Engineer: The target is a bacterial DUF2442 domain-containing protein, or possibly one domain of it: MNPRVVEAVCHDNLTISLTFSNGERRKFDVRPYLQYPVYTPLASVPYFLQGKASHGTVEWPNEEDFCPDTLYLESVPDMNSPLGNAA

The starting design is an antibody Fv: VH: QVQLVQSGAEVKKPGASVKVSCKASGYTFTRGFTSWVRQAPGQGLEWMGVIDPRGKVYYAQKLQGRVTMTTDTSTSTAYMELRSLRSDDTAVYYCARHTHGFRIVWGQGTTVTVSS VL: DIQMTQSPSSLSASVGDRVTITCRASEDIRILLSWYQQKPGKAPKLLIYAADSLQTGVPSRFSGSGSGTDFTLTISSLQPEDFATYYCQQPSGTRTFGQGTKLEIK

Structure prediction before any mutation:
Amino acid sequence: MNPRVVEAVCHDNLTISLTFSNGERRKFDVRPYLQYPVYTPLASVPYFLQGKASHGTVEWPNEEDFCPDTLYLESVPDMNSPLGNAA
Amino acid sequence: QVQLVQSGAEVKKPGASVKVSCKASGYTFTRGFTSWVRQAPGQGLEWMGVIDPRGKVYYAQKLQGRVTMTTDTSTSTAYMELRSLRSDDTAVYYCARHTHGFRIVWGQGTTVTVSS
Amino acid sequence: DIQMTQSPSSLSASVGDRVTITCRASEDIRILLSWYQQKPGKAPKLLIYAADSLQTGVPSRFSGSGSGTDFTLTISSLQPEDFATYYCQQPSGTRTFGQGTKLEIK
């Protein structure tokens, strides 16, 4: 079972800094997913910035979310994190 | 390498249903989105819907009530069923799947002909 | 519904040419615009997403630009394998494609 999101910070450039349950810090880009109608509201930066960690994923006010496995498997290591530097 | 192999061509009468399969080889659906797109003869592309890795579905508004999209993770197969067929449903039906690294793989297409 | 209008409907060009195809949305769609390539008898291929982001594996001679209602796909130096039909697509709401631009060899 892949780690789950415990912290999330959404950024103006449509990326999310994620902290996972195993301590990993990763960055996720939502722009490729804007091709799916469910995610098109996230193209609005004021709305996107309202995303928060919830139930092992990231959720927005109108109940948009991502599959938790997508967030882990399709994110990249955050090179500024202690875990990324230890590698 | 992931390949998507779709079921064979279908000829149907108005009012019938069709179920098109899309089997992924060499990889599971647990991490990808599956989209369905169709193209009527001589026409552009028309999006039909998408199913996410958890099985959540999002359908084109015009097809609401007539379409069902499902996946079977044990066989790595996605299905699209279109009911109450009309002659303007004649098209080539494509599945597409996002894989690791946001790579997109397409099936070869399934021709569905609806004629009385 | 959001209507997508492509221009031109067809275009003849030579290998090495710079080619520009445009797409206009009937209302503001921000950056929500994709470009697809399709060859006869083949499935479509995504080239550009989010107006200007190049899909993995697509050659750098392809580029997209625009926001709001006016969008452009550019091929900087046309290659023999680029002769195809190109579609723009907005993914919001009803998810509509443009009618296509057929790019033919001169």

Where does it sit?

Analyst: Every structure and binding effect here is a computed prediction, not a measurement. Numbering is sequential along each chain; binder residues carry VH or VL, and unlabelled residues are the target's. Both chains meet a largely helical stretch from Arg31 to Ala43, which includes Tyr33, Tyr36 and Tyr39. VH also reaches the loop bearing Asp65 and Cys67, and the helical Leu73 and Glu74. This design is the initial baseline.

Engineer: What happens with methionine in place of VL Leu32, in CDR-L1?

Analyst: It is a poorer predicted binder. The leucine rests against Leu34, Thr40 and Ala43, while the variant has no reliable pose. A compact, branched side chain may suit this patch better than a long, flexible one.

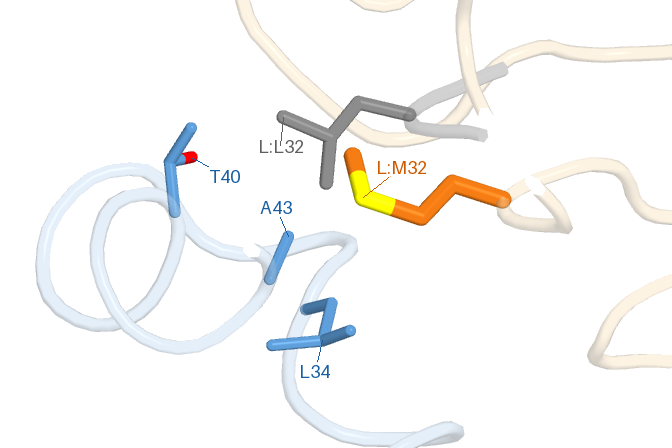
Methionine in place of VL Leu32 near Leu34, Thr40 and Ala43, with the old side chain gray, the new one orange and target residues blue. In every panel, a dashed line is a polar contact in that particular model; a bond that most other predictions lack is treated as absent in the text.

Engineer: And phenylalanine in place of VL Tyr49, in the framework?

Analyst: Predicted binding is essentially unchanged, so the tyrosine stays. Either ring lies against Arg31 and Pro32, suggesting that the hydroxyl adds little.

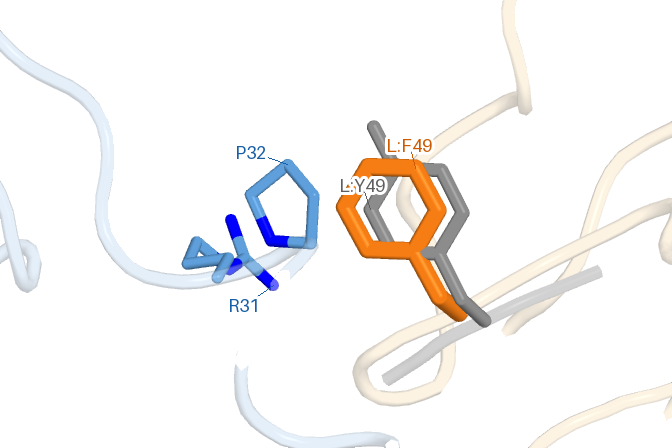
Phenylalanine in place of VL Tyr49, beside Arg31 and Pro32.

Engineer: How about isoleucine in place of VH Thr34, in CDR-H1, with leucine in place of VH His100, in CDR-H3?

Analyst: The pair is predicted to destabilize the complex severely. The threonine has no consistent target contact, and the histidine only grazes Leu73 and Glu74. Those contacts don't explain the loss, and the variant offers no dependable pose, so neither substitution can be singled out.

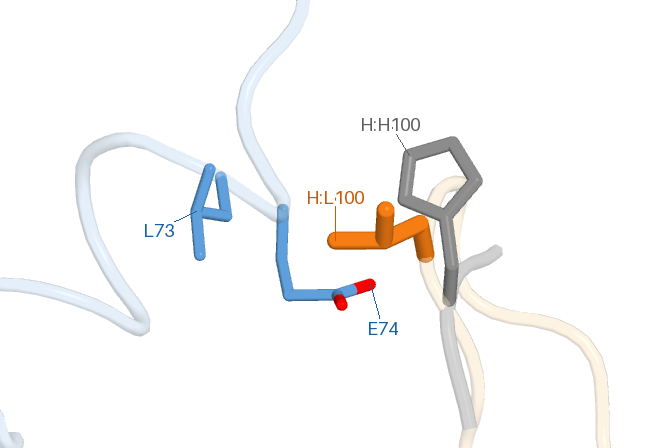
Leucine in place of VH His100, near Leu73 and Glu74.

Engineer: What does aspartate in place of VL Ser92 do in CDR-L3?

Analyst: It is expected neither to help nor to hurt, and is not kept. The serine sits against Thr40, which the aspartate only brushes, and VH His98 loses its hydrogen bond to Gln35. Neither contact appears decisive.

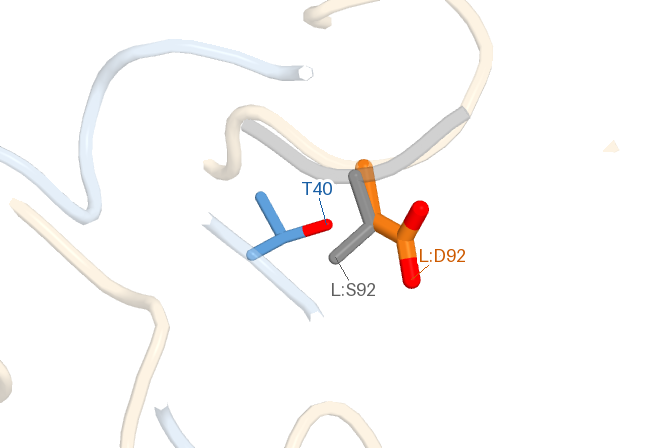
Aspartate in place of VL Ser92, near Thr40.

Engineer: In CDR-H2, what about phenylalanine in place of VH Pro53 and leucine in place of VH Tyr58?

Analyst: That variant is a far poorer predicted binder. In the baseline, the proline touches Cys67 and the tyrosine covers Val38. With both replaced, the pose is too uncertain to show which change matters.

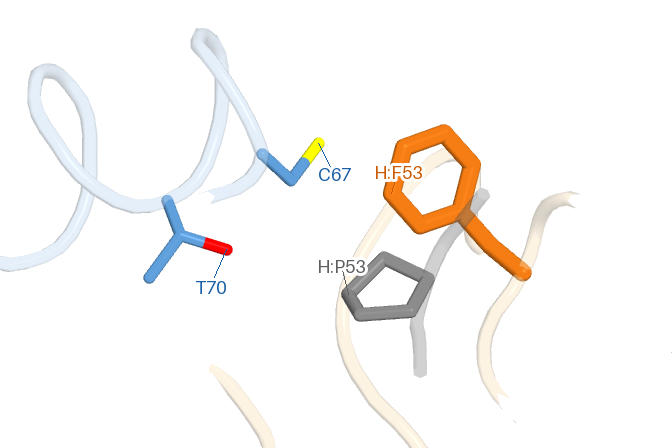
Phenylalanine in place of VH Pro53 near Cys67 and Thr70, with the variant overlaid on the baseline pose.

Engineer: Suppose we have leucine in place of VH Arg54, in the same loop?

Analyst: This is expected to hurt badly. The arginine forms a salt bridge with Asp65 and leans on Cys67; the leucine variant finds no convincing pose. Leucine can neither pair with a carboxylate nor donate a side-chain hydrogen bond, which plausibly explains the loss.

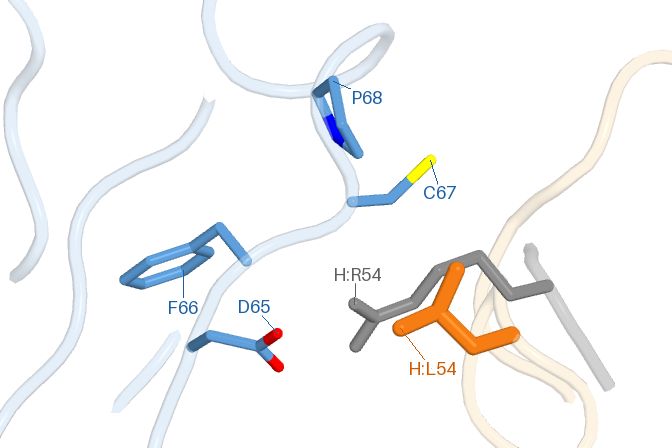
Leucine in place of VH Arg54 near Asp65, Phe66, Cys67 and Pro68, with the variant overlaid on the baseline pose.

Engineer: And valine in place of VH Phe33, in CDR-H1?

Analyst: Valine is predicted to destabilize the complex greatly. The phenylalanine nestles among Tyr33, Tyr36 and Tyr39, and without it no trustworthy pose emerges. Valine is probably too short to bridge those rings.

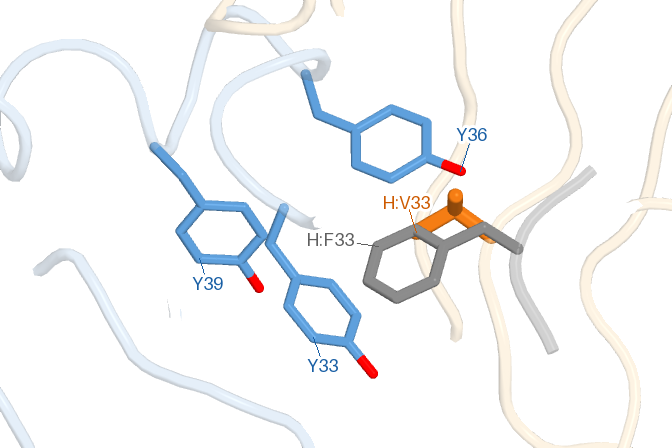
Valine in place of VH Phe33 near Tyr33, Tyr36 and Tyr39, with the variant overlaid on the baseline pose.

Engineer: What comes of glutamine in place of VL Arg30, in CDR-L1?

Analyst: It gives a better predicted binder and becomes the baseline. The arginine only skims Thr40, Ala43 and Ser44, whereas glutamine settles against Ala43. None of those residues offers a negative charge, so a shorter, neutral side chain may be easier to accommodate.

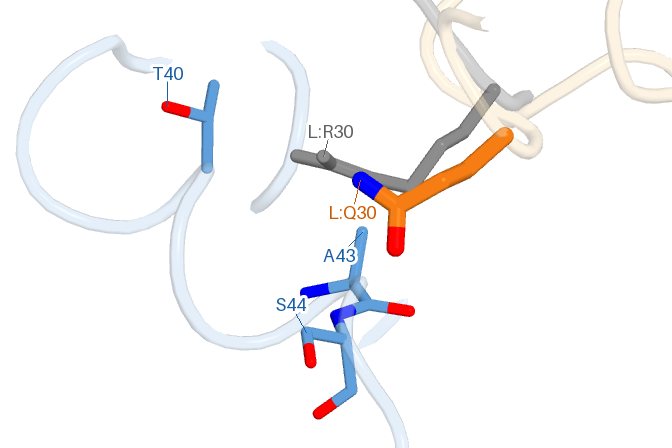
Glutamine in place of VL Arg30, near Thr40, Ala43 and Ser44.

Engineer: On that baseline, how does leucine in place of VH Phe33 fare?

Analyst: It is expected to hurt, so the phenylalanine remains. Leucine still meets Tyr33 and Tyr36 but misses Tyr39. VH Arg31 gains a salt bridge with Asp69, while VL Gln30 slips off Ala43. Together with the valine result, this suggests the position needs the reach and flat face of an aromatic ring.

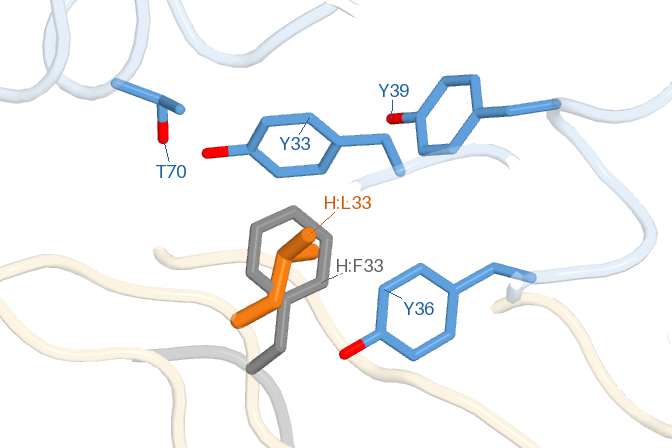
Leucine in place of VH Phe33, near Tyr33, Tyr36, Tyr39 and Thr70.

Engineer: What about leucine in place of VH His100 with asparagine in place of VH Phe102, both in CDR-H3?

Analyst: Together they are predicted to stabilize the complex, and both enter the baseline. The histidine's hydrogen bond to Glu74, present by this stage, gives way to leucine packing against Leu73. The phenylalanine touches Pro32 and Tyr33; the smaller asparagine keeps Pro32, and VH His98 now lies against Tyr33, perhaps using the freed space. The credit can't be divided. The same leucine appears in the earlier losing pair, so its effect seems to depend on context, or the isoleucine at VH 34 causes that loss.

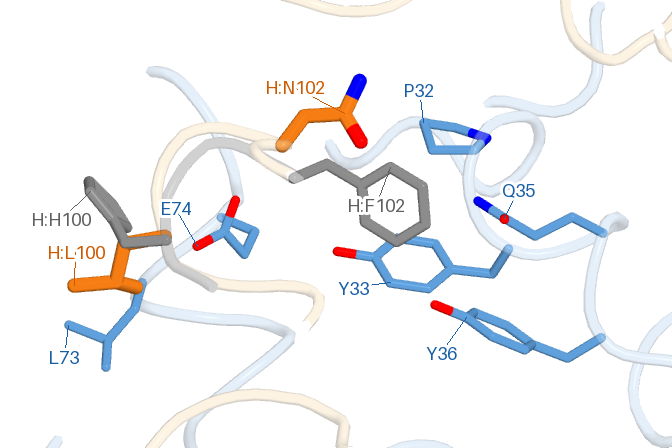
Asparagine in place of VH Phe102 and leucine in place of VH His100, near Pro32, Tyr33, Gln35, Tyr36, Leu73 and Glu74.

Engineer: And aspartate in place of VH Phe33, with phenylalanine in place of VH Thr99 in CDR-H3?

Analyst: The result is a much poorer predicted binder. The baseline ring at VH 33 presses on Tyr33 and Tyr39, but aspartate scarcely reaches Tyr33 and Tyr36. At VH 99, old and new side chains alike just graze Glu74. Putting a small, charged group among the tyrosines is the likelier cause, given the other results at VH 33, though this pair doesn't isolate it.

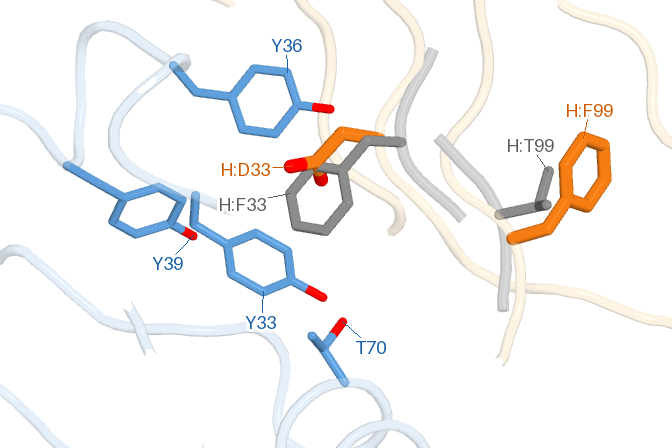
Aspartate in place of VH Phe33 and phenylalanine in place of VH Thr99, with Tyr33, Tyr36, Tyr39 and Thr70.

Engineer: What does tyrosine in place of VH Pro53 do?

Analyst: It is expected to help, and joins the baseline. Where proline touches only Cys67, tyrosine lies along Asp65, Phe66 and Cys67 and hydrogen-bonds to Asp65. A broad ring with a polar tip seems suited to this partly acidic, partly hydrophobic loop.

Other contacts shift too. VH Val50 and VH Tyr58 pick up Pro37 as VH Trp47 leaves it, VH Phe33 loses Tyr33, and VH Arg54 loses Cys67. Since a ring fits here, the earlier phenylalanine variant may suffer from the missing hydroxyl or from its substitution at VH 58.

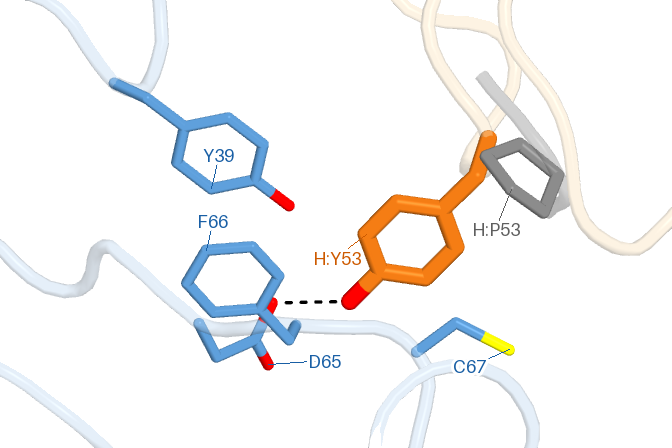
Tyrosine in place of VH Pro53 near Tyr39, Asp65, Phe66 and Cys67, with the previous binder overlaid on the variant's pose.

Engineer: How about phenylalanine in place of VL Ile31, in CDR-L1, with tyrosine in place of VL Pro91, in CDR-L3?

Analyst: This combination is predicted to stabilize the complex, and both are carried forward. The isoleucine hardly reaches Leu14 and Leu34, while phenylalanine covers both, plus Ala43. Tyrosine keeps the proline's contact with Gln35 and adds Leu34. VH Trp47 also regains Pro37, and VL Arg95 gains a hydrogen bond to Thr40. Fuller burial of the hydrophobic patch around Leu34 is a reasonable explanation, though neither ring is assessed alone.

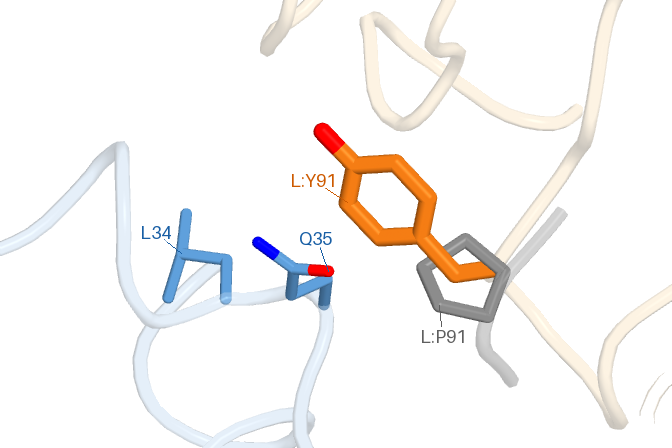
Tyrosine in place of VL Pro91, beside Leu34 and Gln35.

Engineer: What happens with valine in place of VL Leu32?

Analyst: Valine leaves predicted stability about the same, and the leucine is retained. Leucine contacts Leu34 and Ala43, whereas valine merely brushes Ala43. The two new rings may cover Leu34 well enough to make a shorter branched residue tolerable.

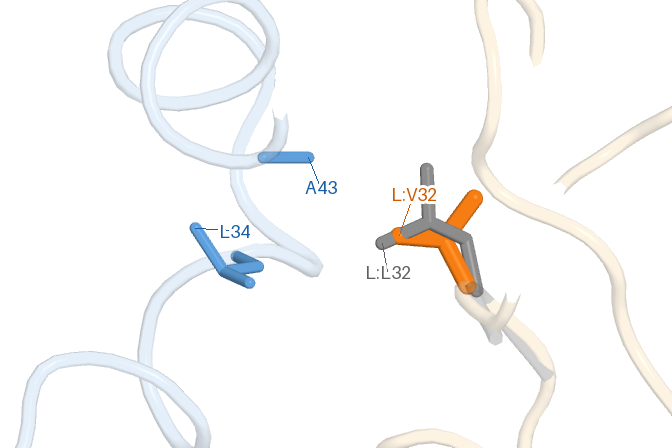
Valine in place of VL Leu32, near Leu34 and Ala43.

Engineer: And proline in place of VL Arg95, in CDR-L3?

Analyst: It is neither a better nor a poorer predicted binder, so the baseline stands. The arginine hydrogen-bonds to Thr40 and the backbone of Gln35 and rests on Pro37; proline makes no lasting target contact. The contacts don't explain why losing them costs so little.

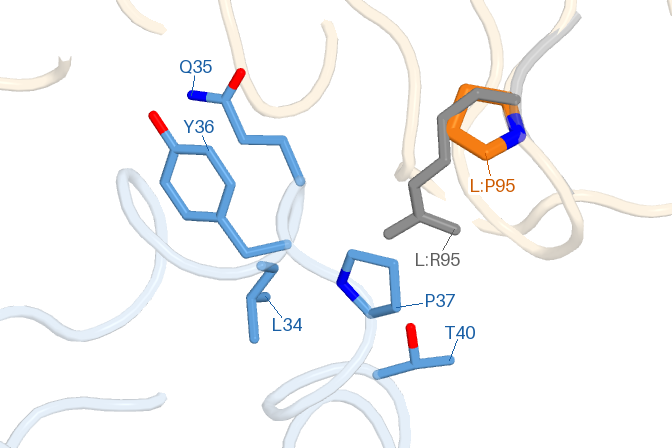
Proline in place of VL Arg95, near Leu34, Gln35, Tyr36, Pro37 and Thr40.

Engineer: What about lysine in place of VL Tyr49, with leucine in place of VL Ala50 in CDR-L2?

Analyst: They are expected to hurt, and are dropped. Lysine keeps the tyrosine's contact with Pro32 but loses Arg31. Leucine packs against Arg31 and Leu34, where alanine only grazes Arg31, and VH Phe29 picks up Asp69. However, VH Asn102 loses its backbone hydrogen bond to Glu74, VL Ser53 loses its hydrogen bond to Arg31, and VL Phe31 leaves Leu14. A positive charge near Arg31, crowding by the leucine, or both could be responsible.

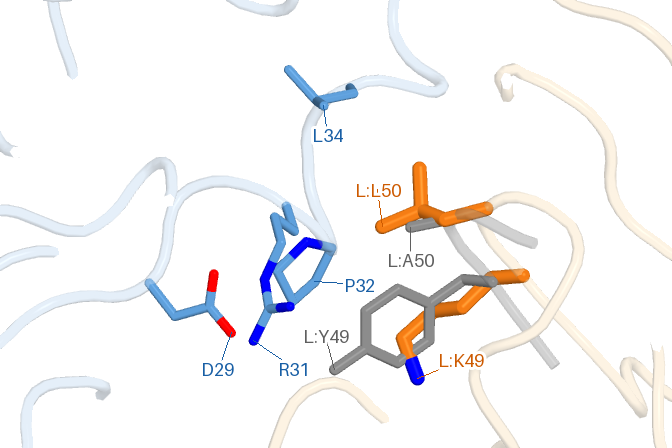
Lysine in place of VL Tyr49 and leucine in place of VL Ala50, near Asp29, Arg31, Pro32 and Leu34.

Engineer: Which design comes out best overall?

Analyst: The one carrying VH Tyr53, VH Leu100, VH Asn102, VL Gln30, VL Phe31 and VL Tyr91. It is a far better predicted binder than the start, with a confidently modelled interface: VH: QVQLVQSGAEVKKPGASVKVSCKASGYTFTRGFTSWVRQAPGQGLEWMGVIDYRGKVYYAQKLQGRVTMTTDTSTSTAYMELRSLRSDDTAVYYCARHTLGNRIVWGQGTTVTVSS VL: DIQMTQSPSSLSASVGDRVTITCRASEDIQFLLSWYQQKPGKAPKLLIYAADSLQTGVPSRFSGSGSGTDFTLTISSLQPEDFATYYCQQYSGTRTFGQGTKLEIK

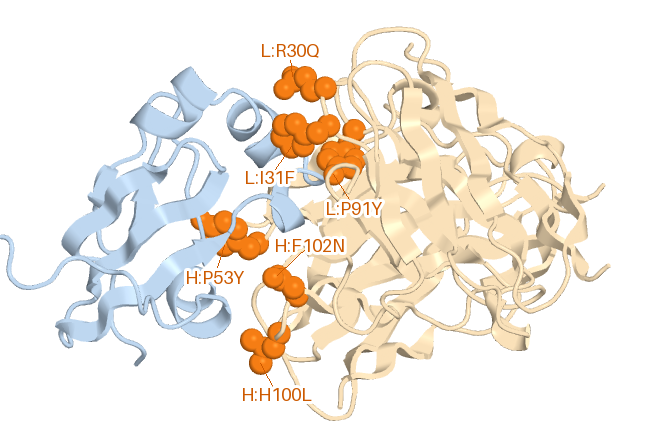
The whole final complex, with the target pale blue, the binder pale orange and side chains that differ from the start as orange spheres.

Engineer: So what does this target want from a binder?

Analyst: The predictions favor aromatic rings at several sites. Phenylalanine at VH 33 covers Tyr36, Val38 and Tyr39 in the final model, and tyrosine at VH 53 spans Asp65 to Cys67. Rings at VL 31 and VL 91, supported as a pair, enclose Leu34, while either tyrosine or phenylalanine at VL 49 serves for Arg31 and Pro32.

In CDR-H3, they favor leucine at VH 100 against Leu73 together with asparagine at VH 102, which ends up hydrogen-bonded to Tyr33 and, through the backbone, Glu74. Neutral glutamine suits VL 30, and a branched hydrophobic residue suits VL 32. Arginine is the safer choice at VH 54, although its early salt bridge is not among the final model's contacts. VL 92 and VL 95 appear more forgiving.

They argue against smaller, nonaromatic residues at VH 33, leucine at VH 54, methionine at VL 32, and lysine at VL 49 combined with leucine at VL 50.